Nanobody variants against a putative resolvase

The target was a putative resolvase from Pseudomonadota.

Target sequence: MTMELVGYARVSTTDQDLTHQVEVLTAAGCRKIFSEKISGTKKEGRQAFDECLDYMRDGDTLMVTRIDRLSRSLRDLQNLVYDLEQKNIKLRATEQAVLSH

Starting nanobody, numbered sequentially along the chain: QVQLQESGGGLVQAGGSLRLSCTTSGFTSGLYVISWFRQAPGEEREFVGAIYWLTGGTDYADSVKGRFTISRDNAKNTFYLQMNSLKTEDTAVYYCAKRVIDRSGGNYDIEDYWGQGTQVTVSS

The predicted pose of the binder on its target:
Amino acid sequence: MTMELVGYARVSTTDQDLTHQVEVLTAAGCRKIFSEKISGTKKEGRQAFDECLDYMRDGDTLMVTRIDRLSRSLRDLQNLVYDLEQKNIKLRATEQAVLSH
Amino acid sequence: QVQLQESGGGLVQAGGSLRLSCTTSGFTSGLYVISWFRQAPGEEREFVGAIYWLTGGTDYADSVKGRFTISRDNAKNTFYLQMNSLKTEDTAVYYCAKRVIDRSGGNYDIEDYWGQGTQVTVSS
């Protein structure tokens, strides 16, 4: 059973910031990266994030560049971490791990 | 078709220096990352460092930080790994890889291309 690193990138400003997140996630070993770009419509849906979780399998690792790409609130983050644990999905942020391998 | 060729390996005394080259050919459009890996006999392949195409930024494994430097010559489609202050534990086959980032809608698929490797042997 092959464990996979799956990336999630989210930006609200520029394509260059998204590109940087994708480059970093690629260097960390991700084979698939889901992305969202928040438009000015204020739609709060997480369609790409939901697709990301549906794609992932038991034992996979979710990679983001920073934890705040996943949630703006501690409560939402705690709920997310609980959900990931129920699916046996690990969570890593590359900002600290990229320099350590 | 993308092809990579490493060169510059050899035998060197501890404390010495070597410069590896990775020449790429074949067209890829868009975004990619060039990475160096190494593998000693009986060991798992180990990340050494990477250079990002768009920014030129670099990242390194802790074991080589301050001793190894990745650079590029865009005109020659060549990437370099400068290895200084070499230690016996740096002995390995060194590989370069081109990690091509393909965008499909809002998602990215990563495709790897690998060279054949070049042997670096550090004697004490």

All structures and changes in binding described here were computed, not measured.

1. The first trial made L54G in CDR2, where leucine had rested against the target's Thr19 and hydrogen-bonded through its backbone to Glu23 of the same helix. Predicted binding was far stronger. Glycine gave up the Thr19 contact but kept the backbone bond, and the neighboring binder Thr55 now met Glu23, bonding through both backbone and side chain. Glycine probably let the loop settle closer to this glutamate. The variant became the baseline.

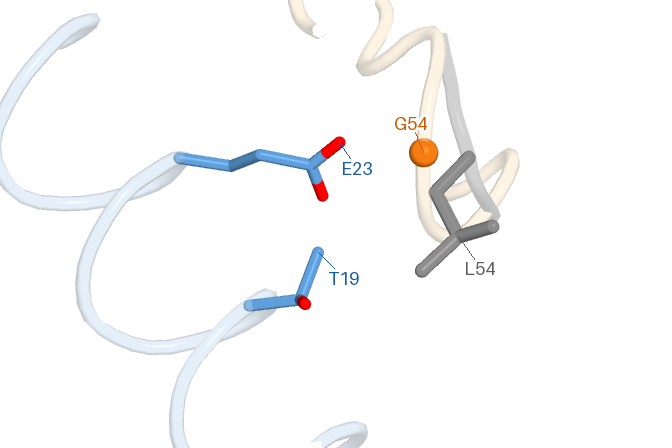
L54G is shown with target Thr19 and Glu23, with the old side chain in gray, the new residue in orange and the target's residues in blue. Dashes in these pictures mark polar contacts in a single prediction; the text goes by what most predictions agree on, which may be fewer bonds.

2. W53S replaced a CDR2 tryptophan that only grazed target Glu23. The calculation favored the mutation. Serine made similarly little contact, so the contacts did not explain the gain, although a small polar residue may suit this spot better than a large ring with little to bury itself against. W53S was carried forward.

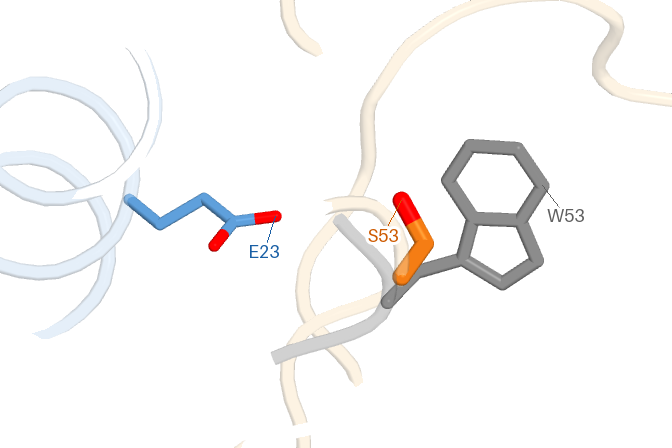
W53S is shown beside target Glu23.

3. G54A added a methyl group to the glycine whose backbone bonded to target Glu23. This variant came out behind in the prediction. Ala54 kept its own bond, but binder Thr55 lost its backbone bond to Glu23 and its contact with target His20. Even a small side chain at position 54 seemed to disturb the seating of the next residue, in keeping with the leucine result. Glycine stayed.

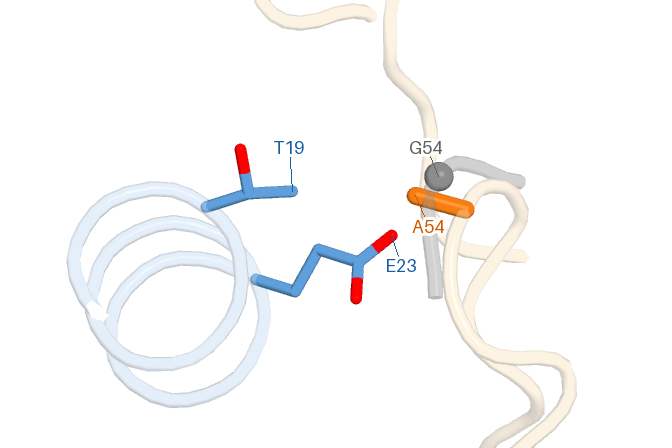
G54A is shown with target Thr19 and Glu23.

4. T55Y and D109Y were tried together. Thr55 had touched target His20 and Glu23 and hydrogen-bonded to the latter, while Asp109 in CDR3 had formed a salt bridge with target Lys32. The pair was expected to reduce affinity. Tyr55 retained the His20 contact and the backbone bond but lost the side-chain interactions with Glu23. Tyr109 lay against Lys32 and hydrogen-bonded to it, without the charge pairing. Binder Gly106 also lost its bond to the backbone of target Ser35, although binder Tyr108 reached Ser35 and binder Asp112 gained a salt bridge with target Arg31. Replacing either short polar group with a ring could have been costly, and neither mutation was kept.

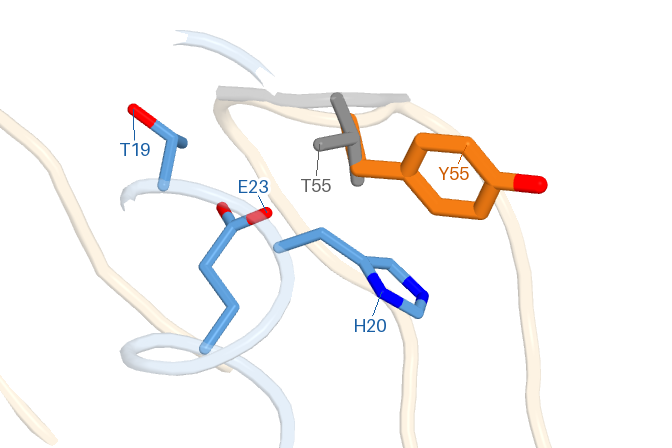
T55Y is shown with target Thr19, His20 and Glu23.

5. R99K and N107I both changed CDR3. Arg99 had leaned on target Thr26 and hydrogen-bonded to its backbone, and Asn107 had touched Phe34 on the target's strand. The double mutant was predicted to bind better. Lys99 kept the Thr26 contact without the hydrogen bond, while Ile107 reached target Lys32 as well as Phe34. Isoleucine plausibly suited the surface formed by an aromatic ring and a lysine's aliphatic stem, but the trial did not separate the two mutations. Both entered the baseline.

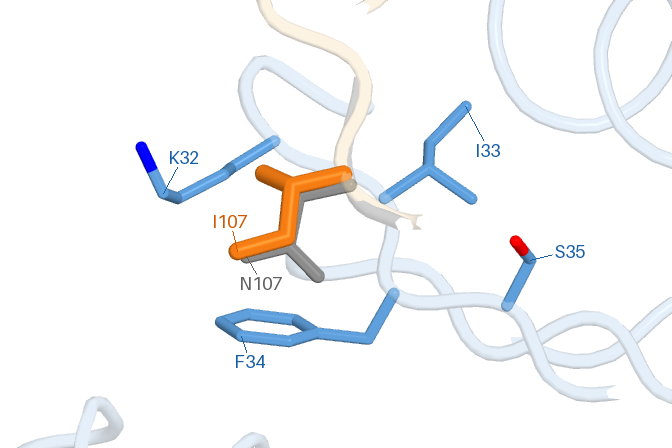
N107I is shown with target Lys32, Ile33, Phe34 and Ser35.

6. D102R reversed the charge of a CDR3 residue that had no persistent contact with the target. Predicted binding was essentially unchanged. Arginine found no lasting partner either, which suggested that the position lay too far from the surface for its charge to matter. The baseline retained Asp102.

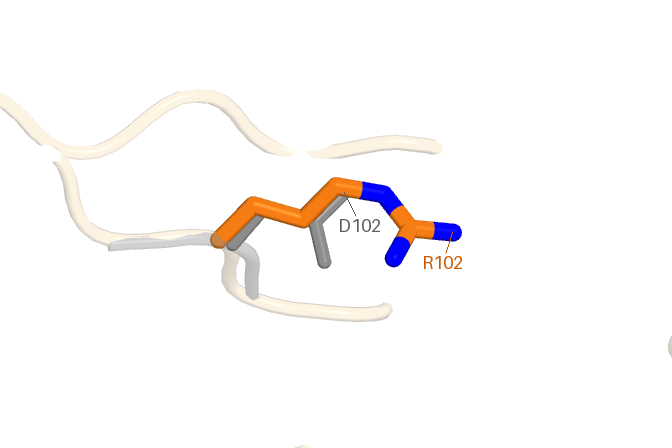
D102R is shown with no target residue near enough to be drawn.

7. I107Y and Y108H altered adjacent CDR3 residues. Ile107 had lain against target Lys32 and Phe34, and Tyr108 had contacted target Val22 and Ile33 while pairing with the Ile33 backbone. The calculation disfavored the combination. Both replacements preserved those contacts, His108 added a hydrogen bond to target Ser35, and binder Asp112 formed a salt bridge with target Arg31. Binder Gly106, however, lost a hydrogen bond to Ser35. That loss, or a smaller and more polar ring over Val22 and Ile33, may have outweighed the additions, though Tyr107 could also have contributed. Both mutations were dropped.

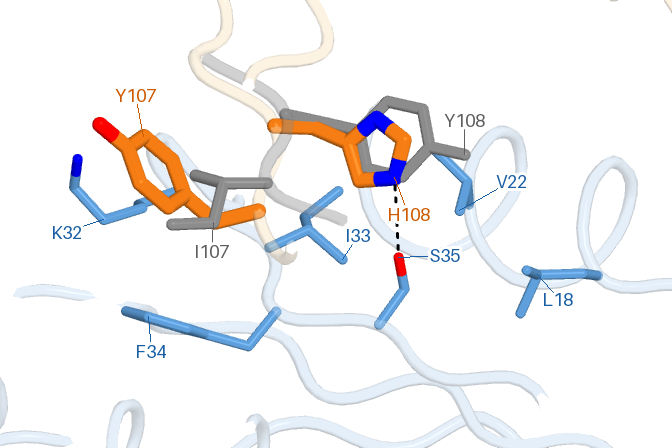
I107Y and Y108H are shown with target Leu18, Val22, Lys32, Ile33, Phe34 and Ser35.

8. V33K changed the CDR1 valine that nestled against Glu23, Thr26 and Ala27 of the target helix. Predicted binding was far weaker. Lysine only brushed Ala27 and formed no salt bridge with Glu23. In CDR2, Tyr52 lost contact with target Val24, and Thr55 with target Thr19 and His20. The long, charged side chain probably could not fit the valine's space and shifted the adjoining loop on the helix. Val33 was retained.

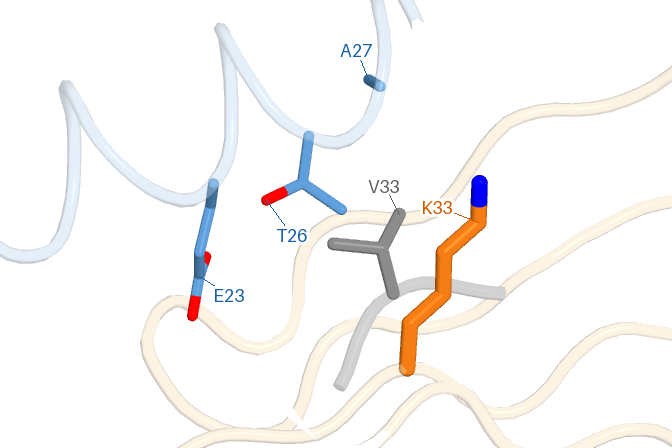
V33K is shown with target Glu23, Thr26 and Ala27.

9. G54A was next combined with I101M. Gly54 had bonded through its backbone to target Glu23, and Ile101 in CDR3 had sat against target Val22 and Thr26. The variant was predicted to bind worse. Methionine kept the isoleucine's contacts and extended to Glu23, and Ala54 kept its bond, but binder Thr55 lost its backbone bond to Glu23 and its contacts with target Thr19 and His20. This resembled G54A alone, making alanine the likely cause and leaving the effect of methionine uncertain. The baseline did not change.

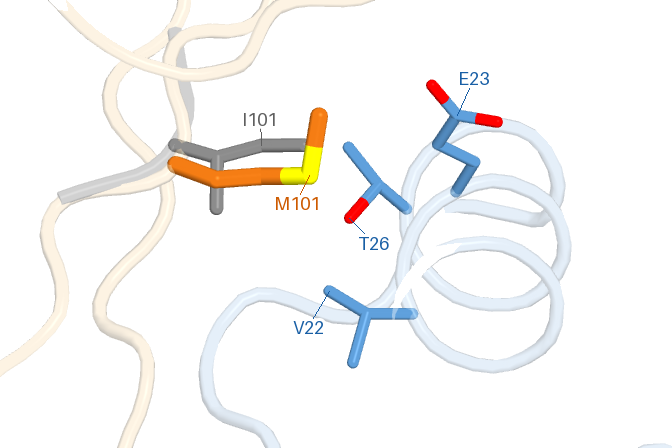
I101M is shown with target Val22, Glu23 and Thr26.

10. Y108T removed the ring that spanned target Val22 and Ile33, at a position whose backbone paired with Ile33. The mutation was expected to reduce affinity. Threonine maintained both the pairing and the contact with Ile33 but no longer reached Val22, and binder Ile110 lost its own contact with Ile33. The side chain was apparently too short to bridge the target's helix and strand, and tyrosine stayed.

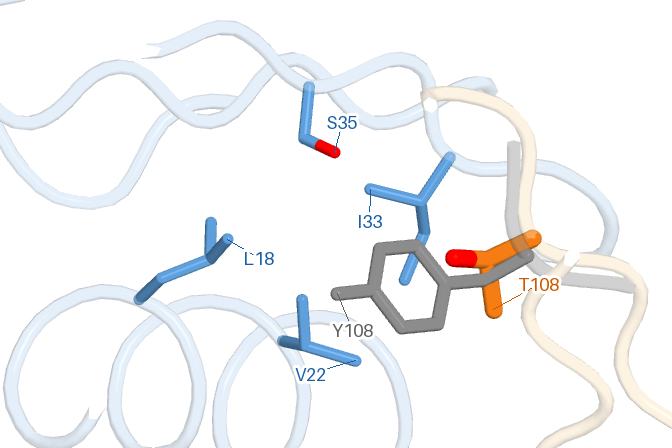
Y108T is shown with target Leu18, Val22, Ile33 and Ser35.

11. G106E put an acidic side chain on the CDR3 glycine whose backbone hydrogen-bonded to target Ser35. The variant came out about level with the baseline in the prediction. Glutamate preserved the backbone bonding and added no contact, so the interaction apparently did not require glycine. The mutation was not adopted.

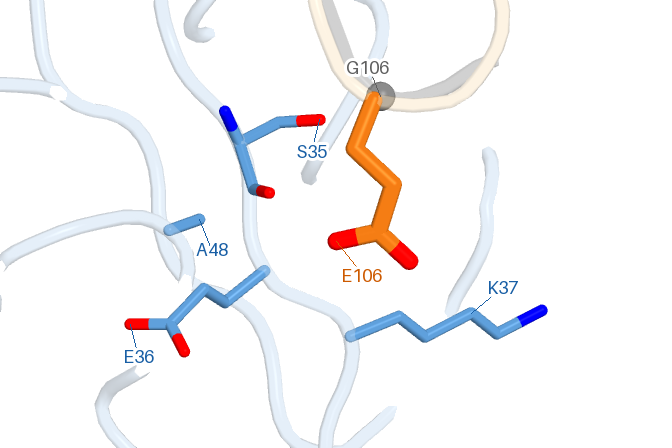
G106E is shown with target Ser35, Glu36, Lys37 and Ala48.

12. V33S and T55R changed two residues facing the target helix. Val33 had touched its Glu23, Thr26 and Ala27, while Thr55 had touched its Thr19 and His20 and hydrogen-bonded to Glu23. The calculation strongly disfavored the pair. Ser33 made no lasting contact, and Arg55 lay against His20 and bonded to it but lost Thr19 and Glu23. Binder Tyr52 parted from target Val24, while binder Asp112 gained the salt bridge with target Arg31. Serine was probably too small and polar to replace valine, and arginine too long to reproduce threonine's bonding, but their shares of the loss could not be separated. Neither was kept.

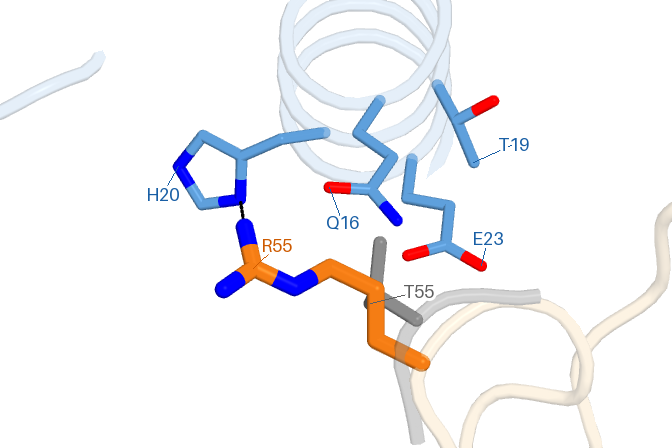
T55R is shown with target Gln16, Thr19, His20 and Glu23.

13. G106K placed a positive charge at the glycine that bonded to target Ser35. Predicted binding stayed about the same. The backbone bonding survived, binder Tyr108 gained contact with Ser35, and binder Ile110 added a backbone hydrogen bond to target Arg31, all without evident benefit. Together with G106E, this suggested that position 106 worked through its main chain and tolerated either charge. Glycine remained in the baseline.

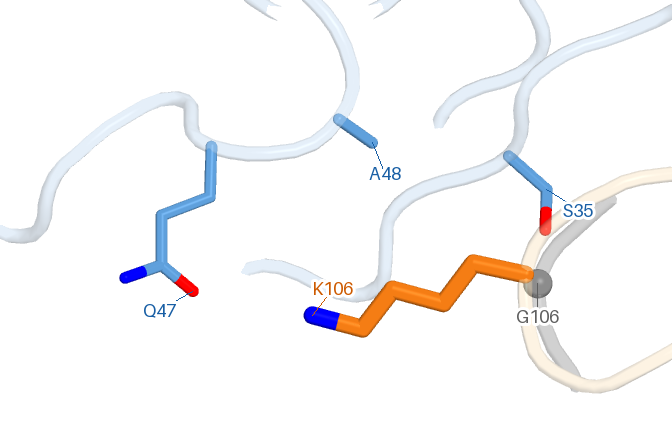
G106K is shown with target Ser35, Gln47 and Ala48.

14. V33Y and G54A enlarged both the valine that rested on target Glu23, Thr26 and Ala27 and the glycine that bonded to Glu23. The variant came out far behind in the prediction. The nanobody could not be placed reliably on the target, so no new contacts could be read. Since G54A alone had been less damaging, the tyrosine probably added to the harm, perhaps by crowding the helix. Both mutations were discarded.

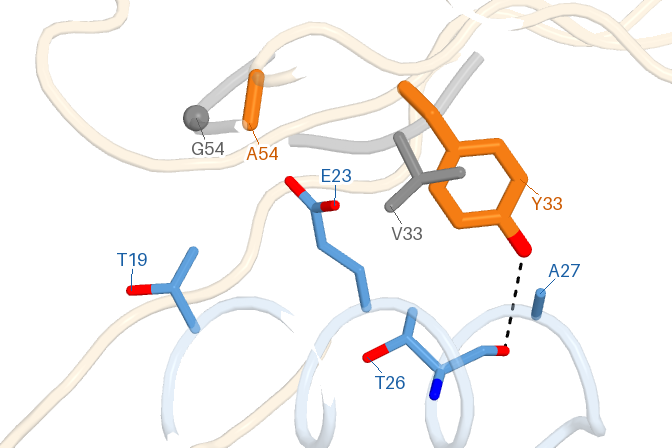
V33Y and G54A are shown with target Thr19, Glu23, Thr26 and Ala27.

15. D59L and Y108L introduced two leucines. Asp59 in CDR2 had only skimmed target Val24, whereas Tyr108 had covered target Val22 and Ile33 and paired with the Ile33 backbone. Predicted binding was weaker. Leu59 had no consistent contact, and Leu108 kept the tyrosine's partners, but binder Ile110 lost target Ile33 and binder Thr55 lost target Thr19. Ile110 had suffered the same loss with Y108T, hinting that a ring at 108 helped position it, although D59L may also have mattered. The baseline stood.

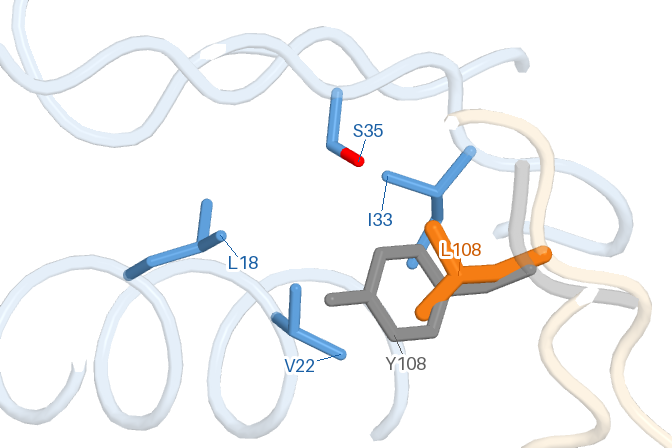
Y108L is shown with target Leu18, Val22, Ile33 and Ser35.

16. K99A shortened the CDR3 lysine that lay against target Thr26. The calculation showed no clear preference. Alanine made only glancing contact with target Thr26 and Arg31, and binder Val33 lost target Ala27. Meanwhile, binder Asp109 settled against target Lys32, and binder Asp112 contacted Arg31 and formed a salt bridge with it. Either these shifts offset one another or the lysine had contributed little. Lys99 was kept.

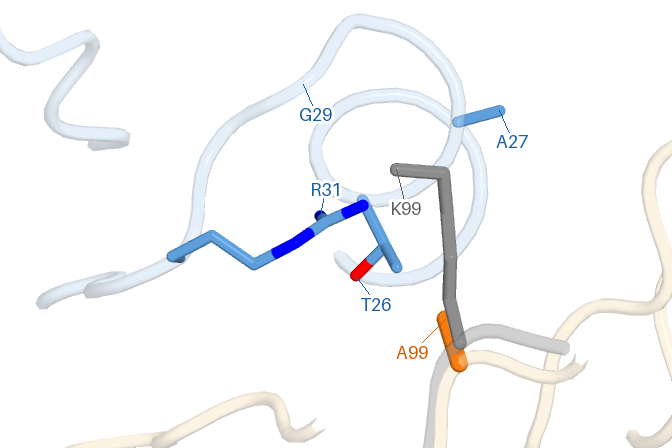
K99A is shown with target Thr26, Ala27, Gly29 and Arg31.

The best design overall was the baseline established in trial 5, carrying W53S, L54G, R99K and N107I. It was predicted to bind far better than the starting nanobody, and its interface was modelled with confidence.

Final sequence: QVQLQESGGGLVQAGGSLRLSCTTSGFTSGLYVISWFRQAPGEEREFVGAIYSGTGGTDYADSVKGRFTISRDNAKNTFYLQMNSLKTEDTAVYYCAKKVIDRSGGIYDIEDYWGQGTQVTVSS

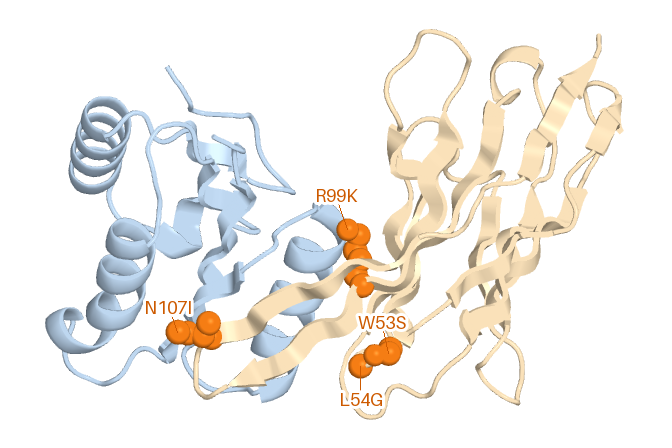
The final complex is shown with the target in pale blue, the binder in pale orange and the side chains that differ from the start as orange spheres.

Against the target helix, the predictions favored a compact hydrophobic residue at binder position 33, where every variant replacing valine with lysine, serine or tyrosine fared far worse. Binder Leu31, Tyr52 and Ile101 supplied further packing, though none was varied alone. Around target Glu23, the preferred CDR2 had small residues: serine rather than tryptophan at 53, glycine rather than alanine or leucine at 54, and threonine at 55, bonding through both hydroxyl and backbone.

Along the target strand, the predictions favored a CDR3 whose backbone at 106, 108 and 110 paired with target Ser35, Ile33 and Arg31, respectively. Tyrosine did best at 108, bridging target Val22 and Ile33. In the best design it was flanked by hydrophobic Ile107 and Ile110, with acidic Asp109 opposite target Lys32. Binder positions 99, 102 and 106 tolerated the substitutions tried, and a salt bridge from binder Asp112 to target Arg31 never accompanied a predicted gain. The calculations argued chiefly against bulk or polarity at 33, adding a side chain at 54, shortening 108, and changes that loosened the hold of binder Thr55 on target Glu23.